# Side-chain swaps in a minibinder against a MADF domain-containing protein

An arginine projecting from a helix marked the binding site on the target, an arthropod MADF domain-containing protein. The starting design, a 67-residue minibinder with two helices, met it with both acidic and hydrophobic side chains.

Target sequence: MEWSNDEVIEFLQLYEGYPQIWNPRHPGHKNRNIVHDAWKEIENKLSVKTDITEIKKKKDSLMATYRKLLNKVKASKGTGSGTKDVIQPDWFAYNAMSFLHGIYVAKKTISTEAAVASSINRFM

Starting binder: SKEEELEAIEKVIQPLERRINYLEEMAYEVQKKDGDSEEGKEILKELDEAYDRVYELFLENLALQAQ

Computed backbone of the complex, before any changes:
């Protein structure tokens, strides 16, 4: 099913408003009724009239594209490029998905800090 | 190559995402009938593990790109 760019942006703005779906630390995330009700609200509010199954497939497609772009940004950072990783790619939805970046970056930061602390302890 | 390893990781992530969608529907249906069922608890455990696996694969991808 083909969605226009405006319909994709509409979905992403709705999705952002339901952290019980996408944030594993949200208190409602493990309550399947709460998560299911959030998907039903998205389905009801979307201009694209389709079912939850198709909306979830579209979400997965957007996530795959977003992960690919994050990988390119991270690869630039690994070479010490600095601000290259904030370049808006040609993909119209990149900034609209930035709310997901904090989940992945925050967990990575914790792992990196633990690795640095362990290395320092060894040298001491 | 790094590109081949990154593509291989994506090929593991995408079936897990489809599995997650399936498990979310199963968990809702089972918990709607009996919120305390052992079947529901097992589905929720598998669902949590699938989410964690997707996250760990993405972190592995980022670590590969930083090399």
């Amino acid at each position: 099913m083909e969605w226009s760019n405006d319909e994709v942006i509409e979905f992403l703005q709705l999705y952002e408003g339901y952290p019980q779906i996408w944030n594993p630390r949200h208190p409602g995330h493990k309550n399947r009724n709460i998560v299911h009700d959030a998907w039903k609200e998205i389905e009801n509010k979307l201009s694209v009239k389709t079912d939850i199954t198709e909306i979830k497939k579209k979400k997965d497609s957007l996530m795959a594209t977003y992960r690919k772009l994050l990988n390119k940004v991270k690869a630039s950072k690994g070479t010490g490029s600095g601000t290259k990783d904030v370049i808006q790619p040609d993909w119209f939805a990149y900034n609209a998905m930035s709310f997901l970046h904090g989940i992945y970056v925050a967990k990575k930061t914790i792992s990196t800090e633990a690795a640095v602390a362990s290395s320092i302890n060894r040298f001491m | 190559s790094k590109e081949e390893e990154l593509e291989a990781i994506e090929k593991v992530i995408q079936p897990l995402e489809r599995r997650i969608n399936y498990l979310e529907e199963m968990a809702y249906e089972v918990q709607k009938k009996d919120g305390d069922s052992e079947e529901g608890k097992e589905i929720l455990k598998e669902l949590d593990e699938a989410y964690d696996r997707v996250y760990e694969l993405f972190l592995e991808n980022l670590a590969l790109q930083a090399q």

That arginine, Arg67, formed salt bridges with binder Glu10 and Glu17 and lay against binder Ile13 and Phe58. All structures and outcomes described here were computed from models of the interface, not measured. Every swap was made in the binder.

## Step 1: positions 10 and 65

Swapping glutamate 10 to tryptophan and glutamine 65 to asparagine lowered predicted affinity. Glu10 had paired with target Arg67, and Gln65 had hydrogen-bonded to the backbone of target Asn71 and Ala75. The variant could not be placed reliably, and the start remained the running best.

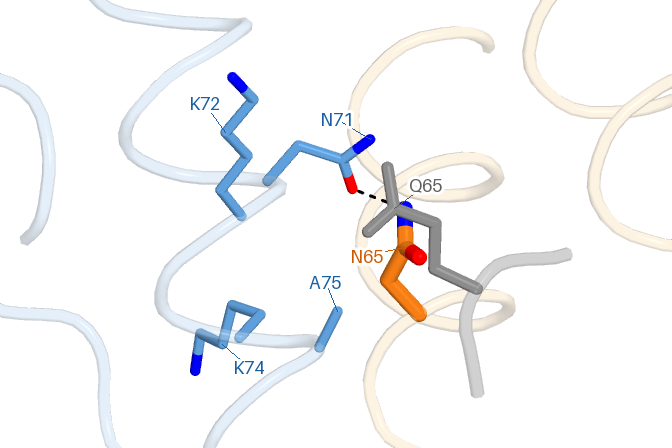
Glutamine 65 (gray) to asparagine (orange), with target Asn71, Lys74 and Ala75 (blue). Throughout, dashed lines are the polar contacts of just the one model drawn; the text counts only contacts that most of the models share.

## Step 2: positions 38 and 55

Changing glutamate 38 to lysine and tyrosine 55 to glutamate raised predicted affinity, and both swaps were kept. Position 55 traded packing against target Tyr104 and Lys107 for contact with Pro24 and a salt bridge to Arg25, plausibly suiting this basic surface. Position 38 made no lasting contact.

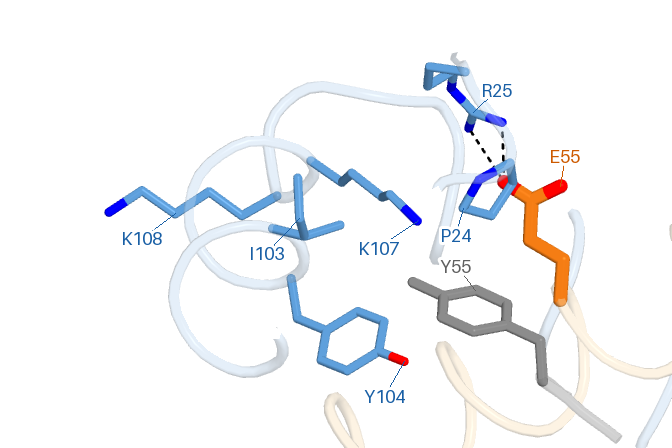
Tyrosine 55 to glutamate, with target Pro24, Arg25, Tyr104 and Lys107.

## Step 3: positions 6, 31 and 62

Together, leucine 6 to isoleucine, glutamine 31 to tryptophan and leucine 62 to isoleucine were predicted to be tolerated, but were not retained. Ile6 still touched target Asn71, Trp31 reached target Asn33 as well as Arg32, and position 62 moved from target Tyr104 to Lys74. Binder Gln65 lost its hydrogen bond to target Asn71.

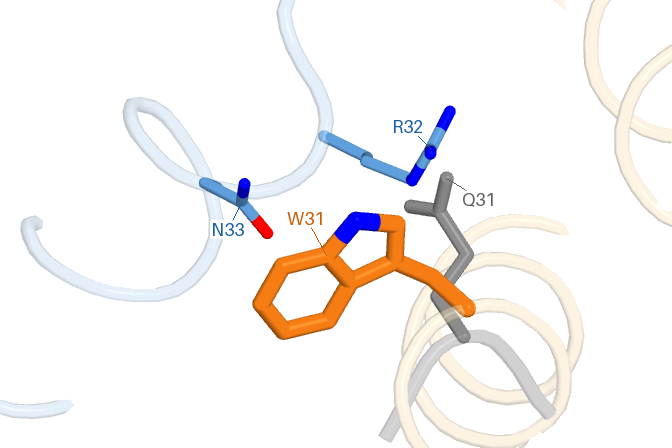
Glutamine 31 to tryptophan, with target Arg32 and Asn33.

## Step 4: positions 6 and 26

Leucine 6 to valine with methionine 26 to glutamate had a positive predicted effect, giving a new running best. Val6 stayed against target Asn71, and position 26 remained outside the interface. Binder Phe58 gained target Leu70, while binder Leu62 left target Tyr104 and binder Gln65 lost its bond to target Asn71. These mixed changes did not clearly explain the gain.

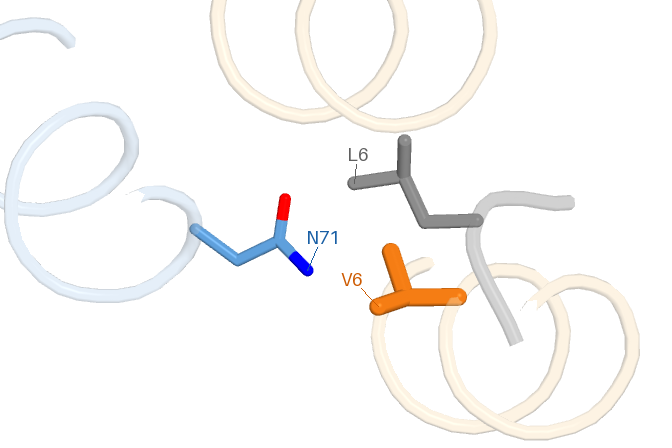
Leucine 6 to valine, with target Asn71.

## Step 5: positions 27 and 53

Alanine 27 to arginine and arginine 53 to lysine were jointly predicted to be damaging and were dropped. The binder docked differently, and position 27 lost its contact with target Arg32. Position 53 engaged the target in neither form, and neither swap could be singled out.

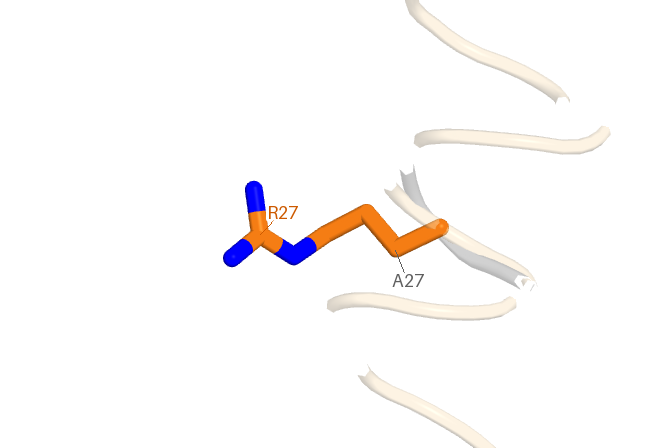
Alanine 27 to arginine, with the old binder overlaid on the new pose and no target residue near enough to draw.

## Step 6: positions 21 and 58

With asparagine 21 to tyrosine and phenylalanine 58 to asparagine, predicted affinity fell sharply. Asn21 had hydrogen-bonded to target Asp60, and Phe58 had rested against target Arg67, Leu70 and Tyr104. No dependable arrangement emerged; crowding at 21 or lost hydrophobic packing at 58 could have been responsible.

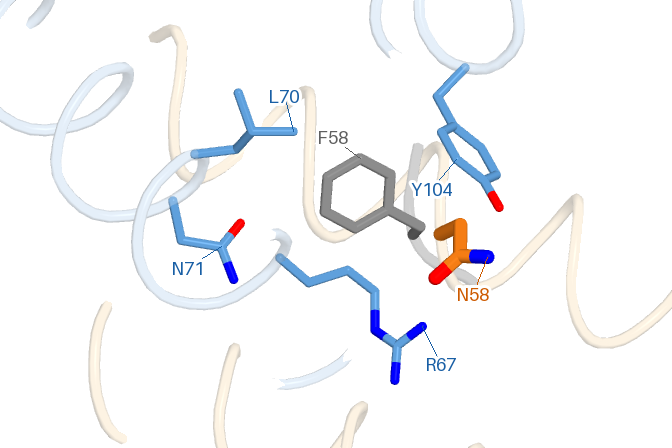
Phenylalanine 58 to asparagine, overlaid on the earlier pose, with target Arg67, Leu70 and Tyr104.

## Step 7: positions 24 and 66

Glutamate 24 to tryptophan and alanine 66 to aspartate left predicted affinity about level, so the running best stood. Position 24 exchanged a salt bridge to target Lys56 for packing against Lys30, Arg32 and Val35, while binder Asp66 paired with target Lys74. Packing lost at binder Val6 and Leu59 may have offset these additions.

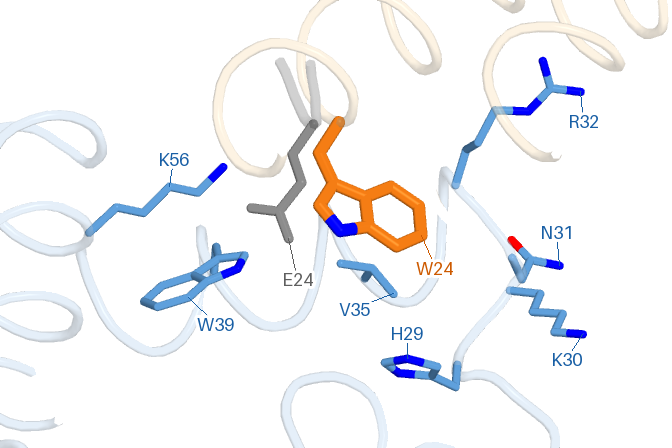
Glutamate 24 to tryptophan, with target Lys30, Arg32, Val35 and Lys56.

## Step 8: positions 17 and 66

The predicted effect of glutamate 17 to tyrosine with alanine 66 to aspartate was strongly negative. Tyr17 only grazed the target, and Asp66 merely brushed target Lys74. Target Arg67 lost its salt bridge to position 17 and its contact with binder Ile13, which probably outweighed any relief from removing an acid beside target Asp60.

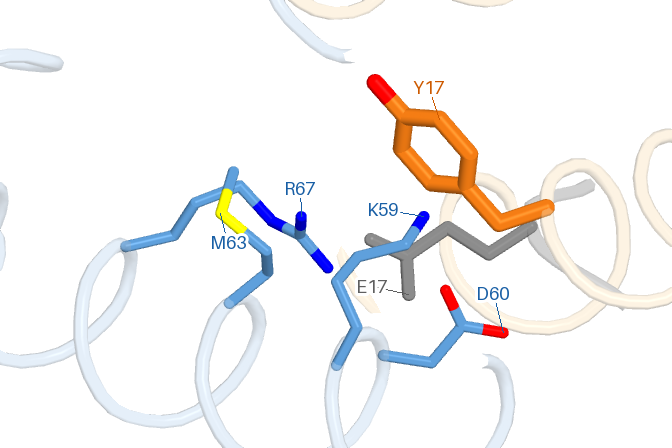
Glutamate 17 to tyrosine, with target Lys59, Asp60 and Arg67.

## Step 9: positions 31, 44 and 51

Swapping glutamine 31 to alanine, leucine 44 to tryptophan and tyrosine 51 to serine reduced predicted affinity. Gln31 and Leu44 had contacted target Arg32, and Tyr51 had leaned on target His29. The binder adopted another orientation in which none of the replacements held a contact, suggesting that this group had helped position it.

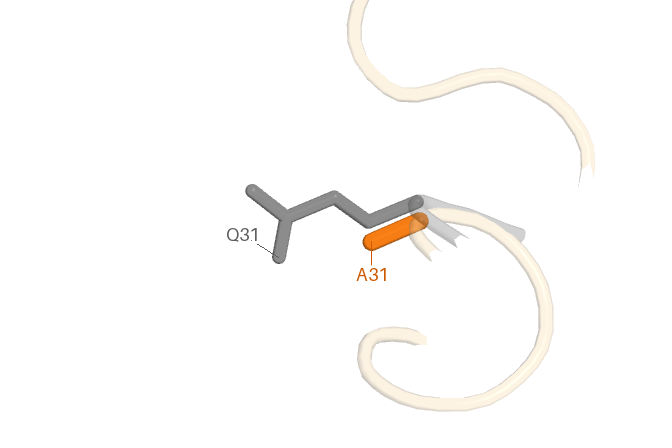
Glutamine 31 to alanine, with the old binder overlaid on the new pose and no target residue within drawing range.

## Step 10: positions 6 and 58

Valine 6 to glutamine with phenylalanine 58 to methionine was predicted to be neutral and was not adopted. Gln6 maintained contact with target Asn71. Met58 lost target Leu70 but retained Arg67 and Tyr104, so a flexible hydrophobic chain apparently could stand in for the ring.

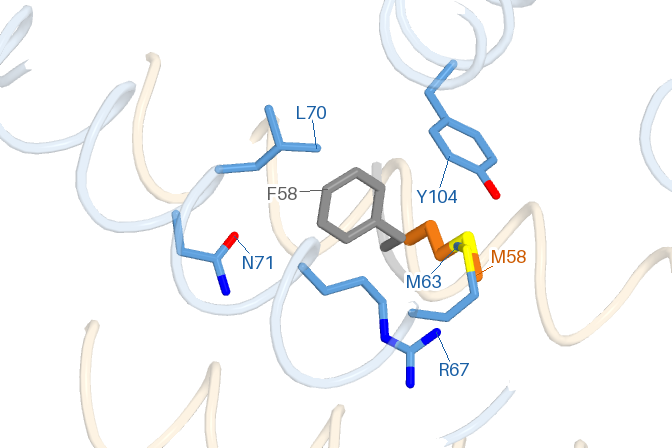
Phenylalanine 58 to methionine, with target Arg67, Leu70 and Tyr104.

## Step 11: positions 10 and 51

Glutamate 10 to threonine and tyrosine 51 to histidine were predicted to be severely damaging. The binder's placement became uncertain. Short, neutral threonine could not reproduce the salt bridge to target Arg67, although altered packing against target His29 may also have mattered.

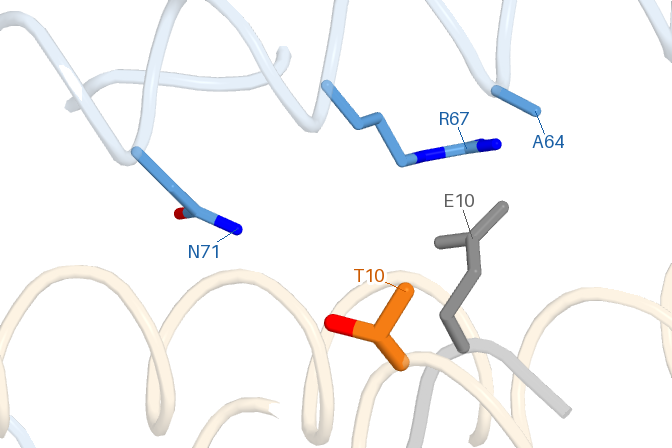
Glutamate 10 to threonine, with target Ala64, Arg67 and Asn71.

## Step 12: positions 10 and 48

After glutamate 10 to arginine and aspartate 48 to glutamine, predicted affinity dropped steeply. The original acids had formed salt bridges with target Arg67 and Lys30, respectively. Their loss, perhaps with repulsion between the arginines, could explain why no convincing complex was modelled.

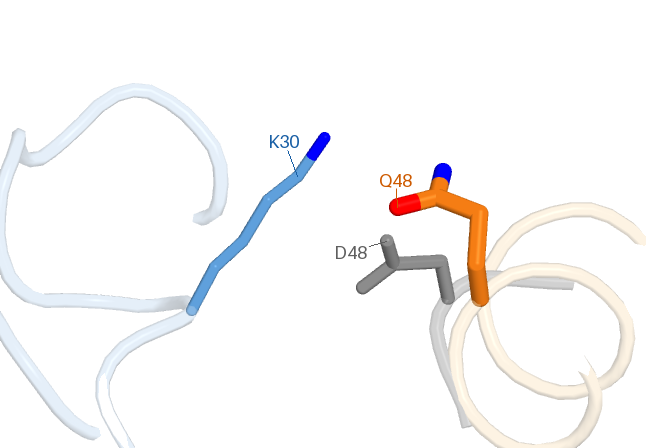
Aspartate 48 to glutamine, overlaid on the earlier pose, with target Lys30.

## Step 13: positions 31 and 62

Glutamine 31 to tryptophan with leucine 62 to isoleucine had a negative predicted effect. Position 31 gave up a hydrogen bond and packing with target Arg32 for contact with Asn33, while position 62 stayed marginal. In step 3, on a different background, Trp31 had kept touching target Arg32, possibly explaining the tolerance there.

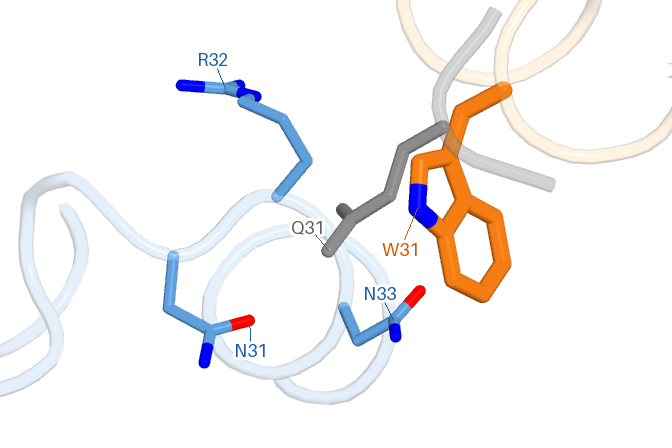
Glutamine 31 to tryptophan, with target Asn31, Arg32 and Asn33.

## Step 14: positions 6 and 28

Valine 6 to histidine and tyrosine 28 to glutamine brought a large fall in predicted affinity, and the step 4 design remained the running best. The variant had no trustworthy docking position. Because position 6 had accepted several side chains, losing the Tyr28 ring against target His36 seemed the likelier cause, though it was not tested alone.

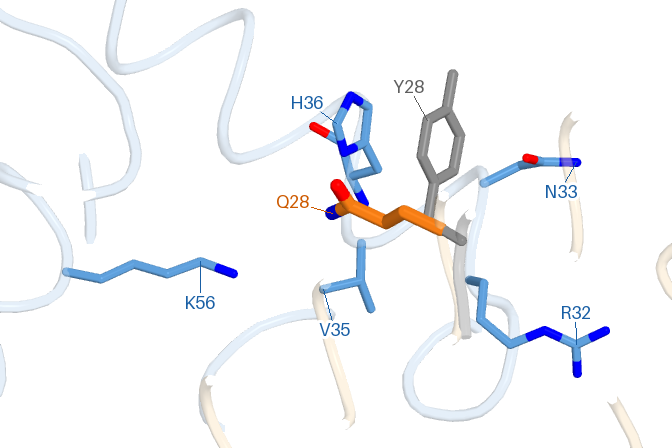
Tyrosine 28 to glutamine, overlaid on the earlier pose, with target Arg32, Asn33 and His36.

## Step 15: positions 27, 34 and 42

Alanine 27 to arginine, aspartate 34 to methionine and glutamate 42 to lysine were predicted to be highly advantageous, and all were carried forward. The binder shifted, with Arg27 lying against target Arg32 and hydrogen-bonding to Asn33. Target Arg32 left binder Gln31 and Leu44 for Tyr51, and binder Glu55 gained a hydrogen bond to target His29.

Met34 and Lys42 made no lasting contact. Since Arg27 had also appeared in the unfavorable step 5, any benefit from it apparently depended on the accompanying swaps.

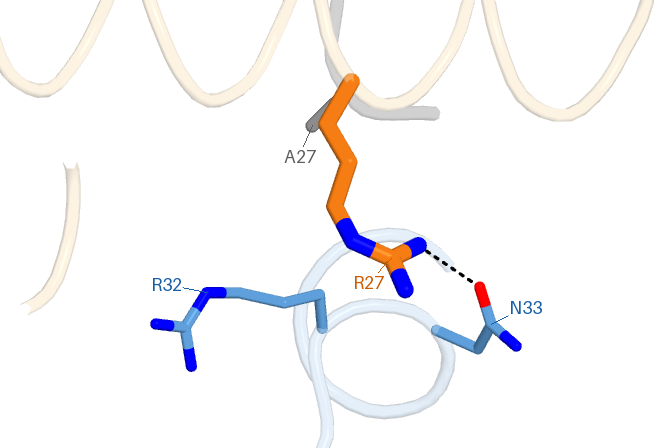
Alanine 27 to arginine, with target Arg32 and Asn33.

## Step 16: positions 31 and 66

Glutamine 31 to alanine with alanine 66 to phenylalanine cut predicted affinity heavily and was discarded. Gln31 had only skimmed target Asn33, whereas Ala66 had nestled against target Val105 and made a backbone hydrogen bond to Lys74. A bulky ring may not have fitted there, but the variant's placement was too uncertain to tell.

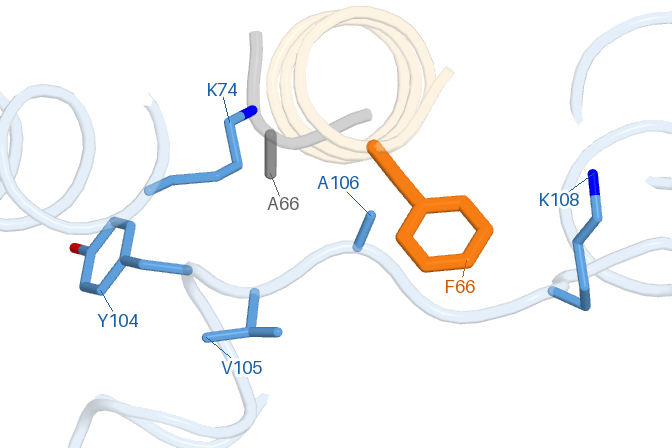
Alanine 66 to phenylalanine, overlaid on the earlier pose, with target Lys74 and Val105.

## What the target wants from a binder

The overall best design came from step 15: SKEEEVEAIEKVIQPLERRINYLEEERYEVQKKMGDSKEGKKILKELDEAYDRVEELFLENLALQAQ

It carried Val6, Glu26, Arg27, Met34, Lys38, Lys42 and Glu55, with a confidently modelled interface and predicted affinity far above the start.

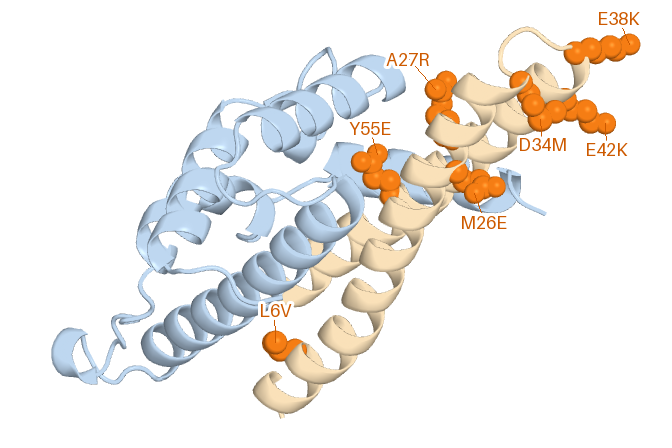
The final complex, with the target pale blue, the binder pale orange and side chains differing from the start as orange spheres.

The predictions favored glutamates at binder positions 10 and 17 around target Arg67, supported by Ile13 and a hydrophobic phenylalanine or methionine at 58. They also favored retaining Asn21 beside target Asp60 and aromatic rings at 28 and 51, against target His36 and Arg32. In the best model, binder Arg27 and Glu55 hydrogen-bonded to target Asn33 and His29, binder Asp52 paired with target Arg32, and the small binder Ala66 fitted against target Val105. Binder positions 6 and 24 appeared more permissive.

Because swaps came in groups, these preferences remained inferences. The predictions argued against removing the acids facing target Arg67, placing small polar side chains at binder positions 28, 51 or 58, and adding bulky rings at 21 or 66.